The target is profilin from Penicillium, a member of a family of small actin-binding proteins.

Target sequence: MSWQGWVDQTLVGSTKIDKAAIFSAAGDALLATSAGFNVQQGEVQCILRGFEDSIPLYSGGLYVAGEKLMVTKADDQSIFAEKGKEGVCVVRSSQSIVIAHYPETVQPREAASIVGQLANYLTSIGY

The binder is an antibody Fv with this starting sequence: VH: EVQLVESGGGLVQPGRSLRLSCTTSGFTSTFTRDSWFRQAPGKGLEWVGFILSIEGGGTAEYAAFVKGRFTISRDDSRSIAYLQMTSLKPEDTAVYYCSRSPVFNFIFEYWGQGTLVTVSS VL: DILMTQTPLSLSVTPGQPASISCKSSQSLLRPFNLTELYWYLQKPGQSPQLLIYEASNRASGVPERFSGSGSGTDFTLKIRRVEAEDVGVYYCMQGLEPPLTFGQGTKVEIK

Backbone model:
């Protein structure tokens, strides 16, 4: 199994996600990313804090690859944020954080479905 | 552009064996599941089992009514899945369908046209 | 095993009128991230099954807008806003939560 394969084939290859990255659960290692999607370590640390306490996310927004998005829903396992009609789905599996951007032509629930399915599958196989 | 073609069906006597094949083209991921379903004449759809690609874990699952008699295997390099059926019973008479999906979901978007297996003396 | 129960088993509809099919599961089909493992298929006469709805409410590619799915937990509904002649066939719900994957008995839709 390849982390880059999950990004390229499963996420981007779905045609519903145009940019994606996967980090270790602790947020300290980039496991894979699509070309040009430069999610910063500091942004991932903010995501991790947001899983612990989502209130600051709702007031201050979420930054992903330098772009600020308005958080629409957050809990201890997932964060959804939008900028206009495009947005980002962030979900955790037991051993990873999946960060996926969807373009304005894609409905948020379509992107959320793919990302959530992958996270559930990764957890089921120990990741 | 995704195409699946089942083959290998036919008339076979009870107690005998038959191997079905499912050839897939146009599916680009290496993290795949090949699933087999069947439909007895005039009846509903029934799941038979599935197998994961090697990169998806390589494991197989089977419905209880075929466990021990049917084996699913796949050749990832040729993009072919097989359903090996042994100890066939009249109750196994059905059109058999294959479907390929990503390993991470049970969304069966792509189906073959089916191959008929008739188990009769 | 998760039992899937469809009602009605047969439905005769005047063209242009709505149709509604119920599917009930013996346990919740909800999974983390608000994913519901309920699927609808149509099998037109002489054809293979075709996916209509995935995850309770998402239309598959190429499926007309007159088809919609709804429901949560254990109770699900497929609706056809205005039935057309091409919608004739048998409709199946399926659960995808866990093997063995199981289908409802099917609902035969006919034009009267």
């Amino acid at each position: 199994m390849s982390w880059q394969g999950w990004v390229d084939q499963t996420l981007v290859g779905s045609t519903k996600i145009d940019k994606a990255a996967i980090f270790s659960a602790a947020g300290d290692a980039l496991l894979a990313t699509s070309a040009g999607f430069n999610v910063q370590q500091g942004e991932v640390q903010c995501i991790l804090r947001g899983f612990e306490d989502s209130i600051p996310l709702y007031s201050g927004g979420l930054y992903v690859a330098g772009e600020k998005l308005m958080v629409t829903k957050a809990d201890d396992q997932s964060i959804f944020a939008e900028k206009g009609k495009e947005g980002v789905c962030v979900v955790r599996s037991s051993q990873s954080i999946v960060i996926a951007h969807y373009p304005e032509t894609v409905q948020p629930r379509e992107a959320a479905s793919i990302v959530g399915q992958l996270a559930n599958y990764l957890t089921s196989i120990g990741y | 552009e995704v195409q699946l073609v089942e083959s290998g069906g036919g008339l076979v006597q009870p107690g005998r064996s038959l191997r079905l094949s499912c050839t897939t083209s146009g599916f680009t991921s290496t993290f795949t599941r090949d699933s087999w379903f069947r439909q007895a004449p005039g009846k509903g759809l029934e799941w038979v089992g599935f197998i994961l690609s090697i990169e998806g874990g390589g494991t197989a699952e089977y419905a209880a009514f075929v466990k021990g008699r049917f084996t699913i295997s796949r050749d990832d390099s040729r993009s072919i899945a097989y359903l090996q059926m042994t100890s066939l019973k009249p109750e196994d008479t059905a059109v058999y369908y294959c479907s390929r999906s990503p390993v991470f979901n049970f969304i069966f978007e792509y189906w073959g046209q089916g191959t008929l297996v008739t188990v009769s003396s | 095993d998760i039992l899937m129960t469809q009602t009605p088993l047969s439905l005769s509809v005047t063209p242009g009128q709505p149709a509604s099919i119920s599917c009930k599961s013996s346990q919740s089909l909800l999974r983390p991230f608000n994913l519901t493992e309920l699927y609808w298929y149509l099998q037109k006469p002489g054809q293979s099954p075709q996916l209509l709805i995935y995850e309770a409410s998402n239309r598959a590619s190429g499926v007309p807008e007159r088809f919609s799915g709804s429901g949560s937990g254990t109770d699900f509904t497929l609706k056809i806003r205005r039935v057309e002649a091409e919608d004739v066939g048998v409709y199946y719900c399926m659960q995808g939560l866990e093997p063995p994957l199981t289908f409802g008995q099917g609902t035969k839709v006919e034009i009267k």

Numbering is sequential along each chain. Binder residues carry the prefix VH or VL, and unprefixed residues belong to the target.

The site lies mainly on two helices, one near each end of the target sequence. VH meets W6, Q9 and T10 of the N-terminal helix, and its CDR-H3 reaches across to Q117 and Y121 of the C-terminal helix. VL covers the latter helix from S113 to N120, together with nearby Q77, S78 and V91. All structures and binding effects described here are computed rather than measured.

Each mutant is made from, and compared with, the best design so far, called the reference.

## Mutant 1: VL F33Q

After VL F33Q, the binder shows a predicted loss in affinity relative to the starting design. VL F33, in CDR-L1, lies against Q77, S78, V91, G116, A119 and N120. Glutamine reaches only V91 and G116, while VL P32 loses its packing against N120 and VL L35 its contact with S113. A flexible amide probably covers this patch less well than a broad aromatic ring. Phenylalanine stays.

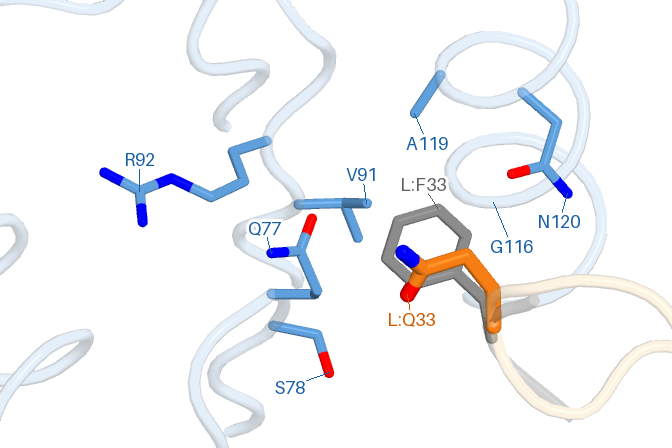
VL F33Q, with the old side chain in gray, the new one in orange, and target residues including Q77, V91, G116 and N120 in blue. Only one of the repeated predictions is pictured each time, with dashes for its possible hydrogen bonds; the text counts only contacts that most of the models share.

## Mutant 2: VL F33N

Following VL F33N, the Fv is predicted to bind much more weakly. The mutant cannot be placed reliably on the target, so its contacts are unknown. Asparagine is polar and shorter than glutamine, and is presumably even less able to span the surface under the ring. The reference is unchanged.

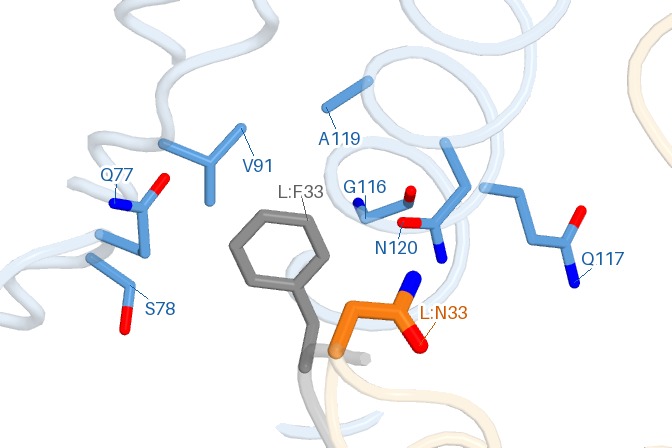
VL F33N, laid onto the reference pose beside Q77, S78, V91, G116 and N120.

## Mutant 3: VL P32S, VL T36I and VL E37Q

For the mutant combining VL P32S, VL T36I and VL E37Q, the computed result is a gain in binding. VL S32 keeps the backbone hydrogen bond to N120 but gives up the proline's packing. VL position 36 has no lasting target contact before or after. VL Q37 forms a hydrogen bond to Q117 that the glutamate lacks, while VH N105 loses its own bond to Q117.

An amide can donate as well as accept hydrogen bonds, which may suit Q117, but the gain cannot be assigned to any one mutation. All three enter the reference.

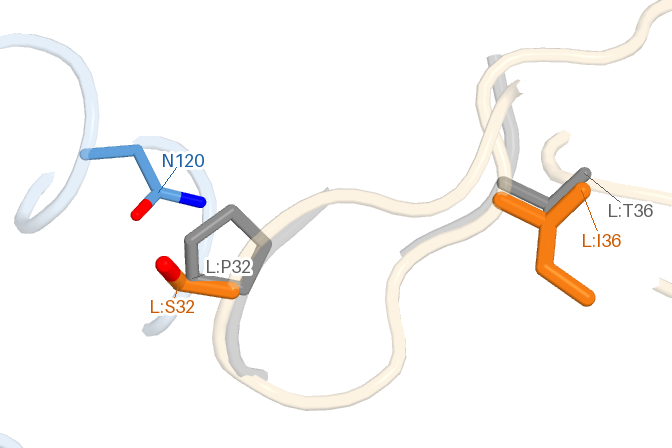
VL P32S and VL T36I, shown with N120.

## Mutant 4: VH G56V

The expectation is that VH G56V strengthens binding. The glycine, in CDR-H2, makes a backbone hydrogen bond to Y121. Valine loses that bond and rests against W6 instead. Burying a branched hydrocarbon against the indole ring plausibly outweighs the lost polar contact. The mutation is carried forward.

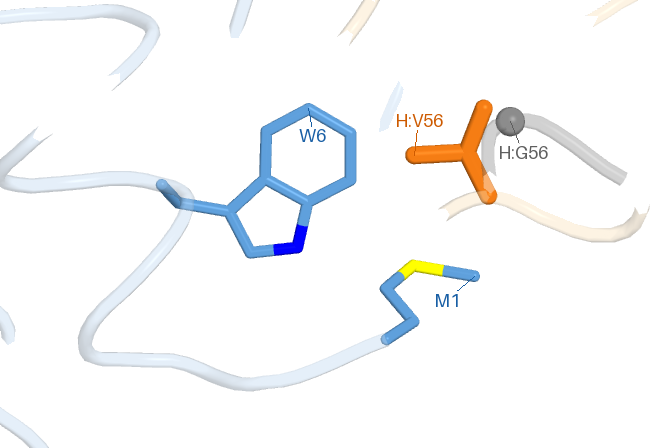
VH G56V beside M1 and W6.

## Mutant 5: VH S29R

Carrying VH S29R, the modelled complex appears less stable than the reference. The serine, in CDR-H1, hydrogen-bonds to the backbone of Q9. Arginine merely lies against Q9, and VH F31 loses its contact with that residue. A short hydroxyl side chain seems better suited to so close an approach to the main chain. Serine is retained.

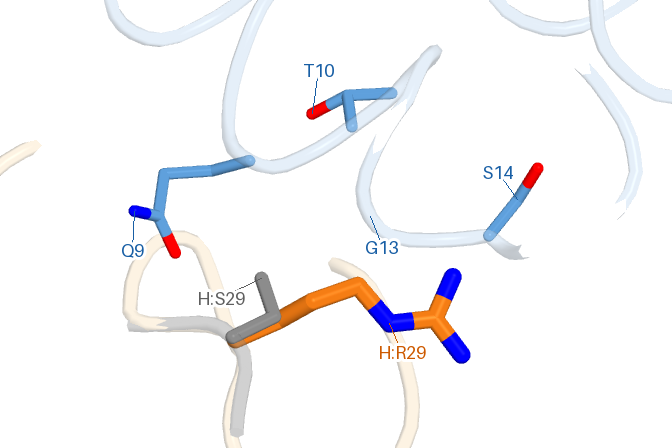
VH S29R near Q9, T10, G13 and S14.

## Mutant 6: VL L35Q

Predicted binding under VL L35Q is severely impaired. The leucine, in CDR-L1, sits against G116 and Q117. Glutamine keeps both contacts and adds hydrogen bonds to N120 and to the backbone of A112, S113 and Q117. Elsewhere, VL Q37 loses its bond to Q117, and packing against Q9 passes from VH F31 to VH T30.

Extra hydrogen bonds need not help. A buried amide must shed its water, and helical backbone groups already have partners, so the new bonds may not repay the loss of a hydrophobic side chain. Leucine stays.

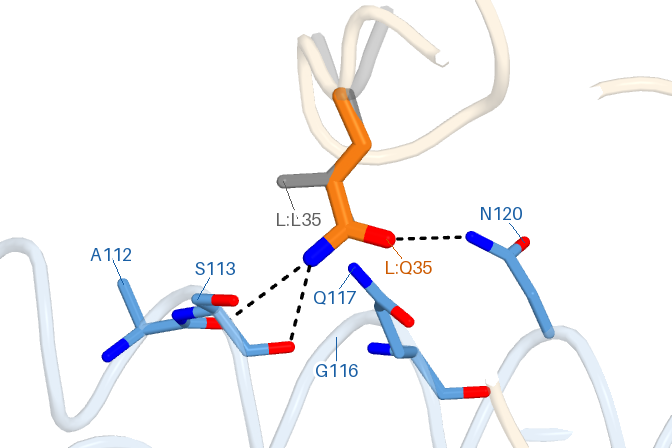
VL L35Q against A112, S113, G116, Q117 and N120.

## Mutant 7: VL F33G

After VL F33G, the binder shows a large loss in computed affinity. Glycine makes no persistent contact with the patch that the ring covers. VL R31 gains a hydrogen bond to Q117, while VH F31 no longer touches Q9. The lost aromatic packing is the likely cause, perhaps compounded by a more flexible loop. The mutation is dropped.

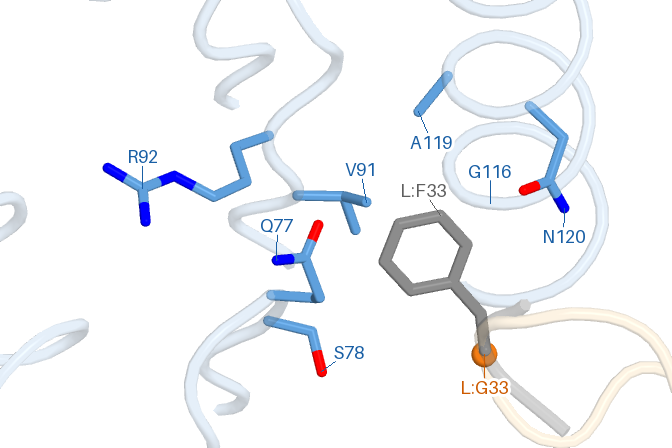
VL F33G, shown with Q77, S78, V91, G116, A119 and N120.

## Mutant 8: VH T30N

Following VH T30N, the Fv is expected to bind more weakly. This CDR-H1 threonine hydrogen-bonds to Q9 through both its backbone and its side chain. Asparagine keeps the backbone bond, but its side chain only leans on Q9. Both residues are polar, so the difference probably lies in where each places its polar group. Threonine remains.

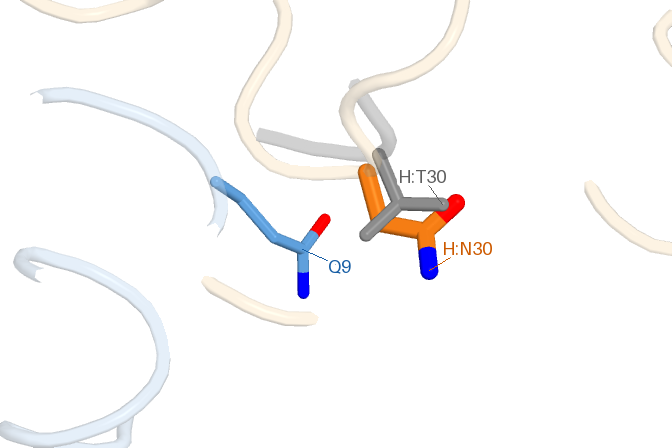
VH T30N next to Q9.

## Mutant 9: VL F33Q

When VL F33Q is examined in the current reference, the predicted result is a large loss in binding. As in mutant 1, glutamine retains only V91 and G116 from the ring's footprint, and here VH F31 also loses contact with Q9. The mutations adopted since then do not appear to reduce the need for the ring, which is kept.

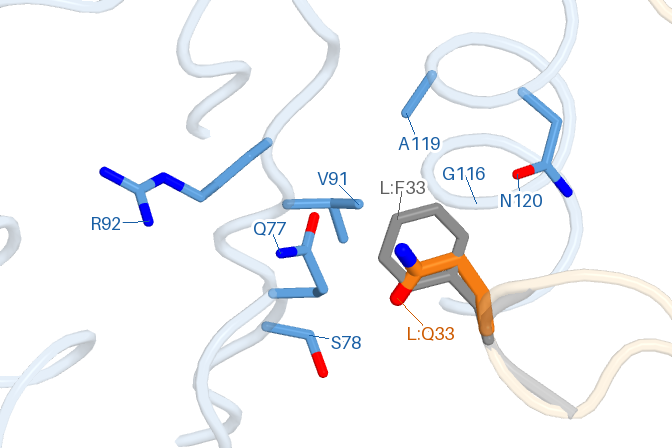
VL F33Q among Q77, S78, V91, G116, A119 and N120.

## Mutant 10: VL R31Q

The prediction is that VL R31Q leaves binding about unchanged. The arginine, in CDR-L1, rests on N120 and hydrogen-bonds to its backbone. Glutamine also touches N120 and forms a hydrogen bond with it, which suggests that the positive charge matters little. With no clear gain, the reference keeps arginine.

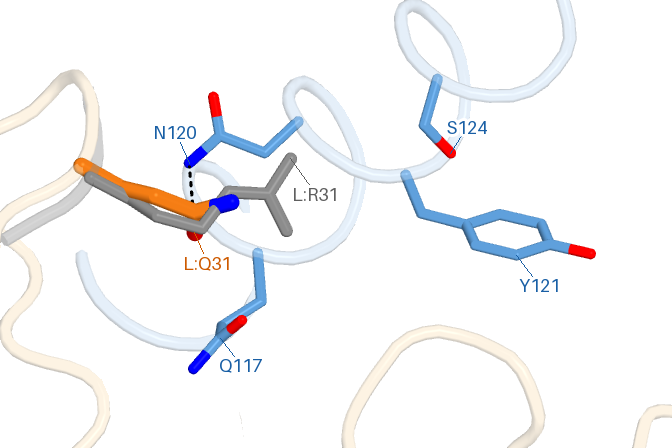
VL R31Q near Q117, N120, Y121 and S124.

## Mutant 11: VH F31Y

Carrying VH F31Y, the modelled complex appears more stable than the reference. The phenylalanine, in CDR-H1, touches G5, W6 and Q9, whereas the tyrosine has no consistent target contact. Its neighbours engage instead: VH T28 gains packing against T15 and VH S29 against Q9, and the backbone bond from VH T30 to Q9 now joins the two main chains.

The benefit may therefore be indirect, through a reseating of the loop, although the contacts do not show how tyrosine brings this about. The mutant becomes the reference.

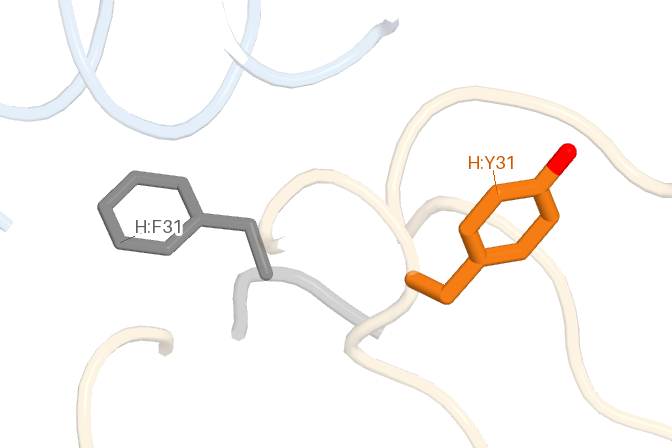
VH F31Y, with the old binder laid onto the new pose and no target residue close enough to draw.

## Mutant 12: VH T28V

Under VH T28V, computed binding is greatly impaired. This CDR-H1 threonine hydrogen-bonds to the backbone of G13 and lies against T15, whereas valine only grazes G13. The bonds from VH S29 and VH T30 to the backbone of Q9 also disappear, as does that from VH T30 to the backbone of T10, although VH S29 finds another bond to Q9.

Valine has nearly the shape of threonine, with a methyl in place of the hydroxyl, so that hydroxyl probably helps anchor the whole loop. Threonine is retained.

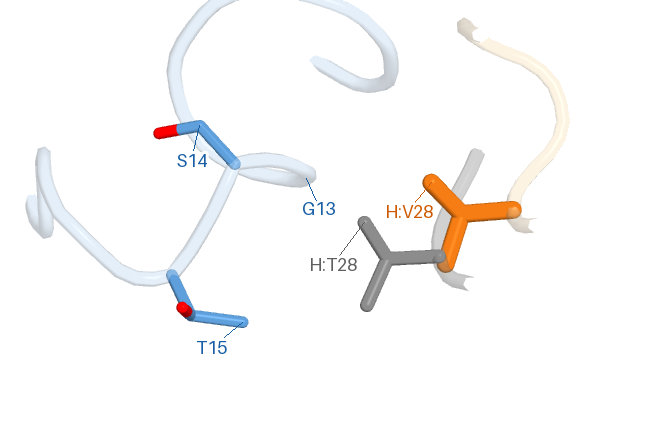
VH T28V beside G13, S14 and T15.

## Mutant 13: VH G57D

After VH G57D, predicted affinity is roughly level with the reference. Neither residue at this CDR-H2 position holds a contact with the target. Nearby, VH E55 and VH V56 lose their packing against M1, while VH V56 gains a main-chain hydrogen bond with it and VL L35 picks up S113. These changes may offset one another. The reference stands.

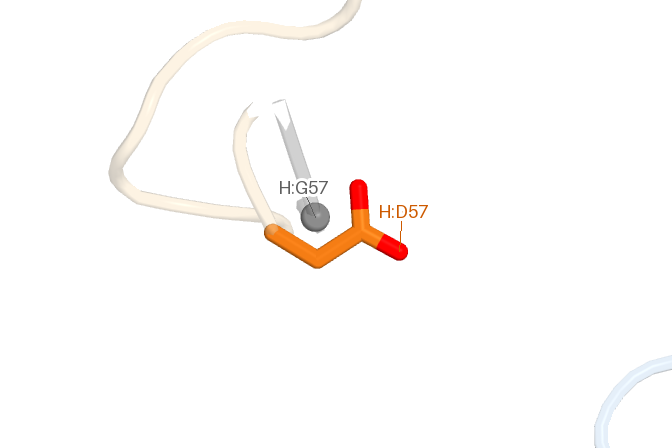
VH G57D, with no target residue near enough to be shown.

## Mutant 14: VH N105G, VL Q37P and VL Y39H

Following VH N105G, VL Q37P and VL Y39H together, the Fv is predicted to bind far more weakly. In the reference all three positions meet Q117: VH N105 of CDR-H3 lies against it, while in CDR-L1 VL Q37 hydrogen-bonds to it and VL Y39 just brushes it. The mutant has no dependable modelled placement, so its contacts cannot be compared. Glycine and proline may disturb the loops around Q117, but the separate effects are unresolved. None of the mutations is adopted.

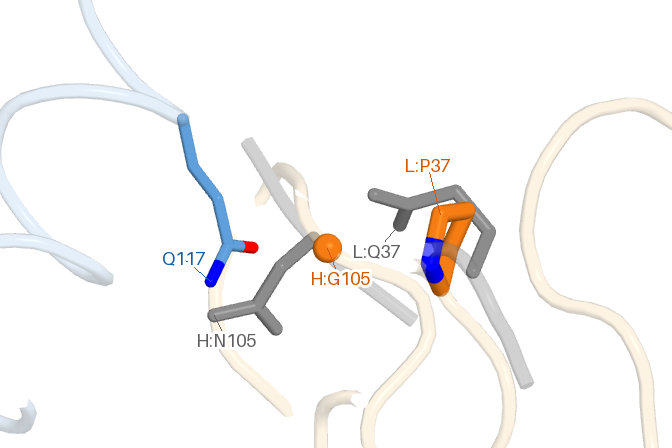
VH N105G and VL Q37P, shown with Q117.

## The resulting design

The best design is mutant 11, which carries VH F31Y, VH G56V, VL P32S, VL T36I and VL E37Q. It is predicted to bind far better than the starting Fv, and its interface is modelled with confidence.

Final sequence: VH: EVQLVESGGGLVQPGRSLRLSCTTSGFTSTYTRDSWFRQAPGKGLEWVGFILSIEVGGTAEYAAFVKGRFTISRDDSRSIAYLQMTSLKPEDTAVYYCSRSPVFNFIFEYWGQGTLVTVSS VL: DILMTQTPLSLSVTPGQPASISCKSSQSLLRSFNLIQLYWYLQKPGQSPQLLIYEASNRASGVPERFSGSGSGTDFTLKIRRVEAEDVGVYYCMQGLEPPLTFGQGTKVEIK

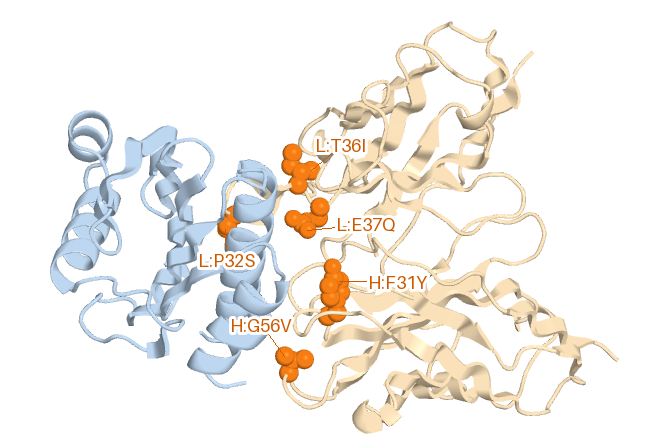
The whole final complex, with the target in pale blue, the binder in pale orange and the side chains that differ from the start as orange spheres.

At the C-terminal helix, the predictions favor hydrophobic packing bordered by hydrogen bonds. The aromatic ring of VL F33 spans the patch around V91 and G116, and the nonpolar VL L35 covers G116 and Q117. Around them, VL Q37 and VL E55 bond to Q117, and the backbone of VL S32 bonds to N120. VL position 31 accepts either arginine or glutamine.

At the N-terminal helix, they favor small hydroxyl side chains at VH positions 28, 29 and 30, which bond to the target backbone, along with tyrosine at VH position 31 and a compact hydrophobe, VH V56, against M1 and W6. VH V103 and VH F104 bridge the two helices, although no mutant tests them.

The changes to avoid, on these predictions, are an amide or glycine in place of VL F33, an amide in place of VL L35, removal of the hydroxyls at VH positions 28 to 30, and simultaneous remodelling of the residues around Q117.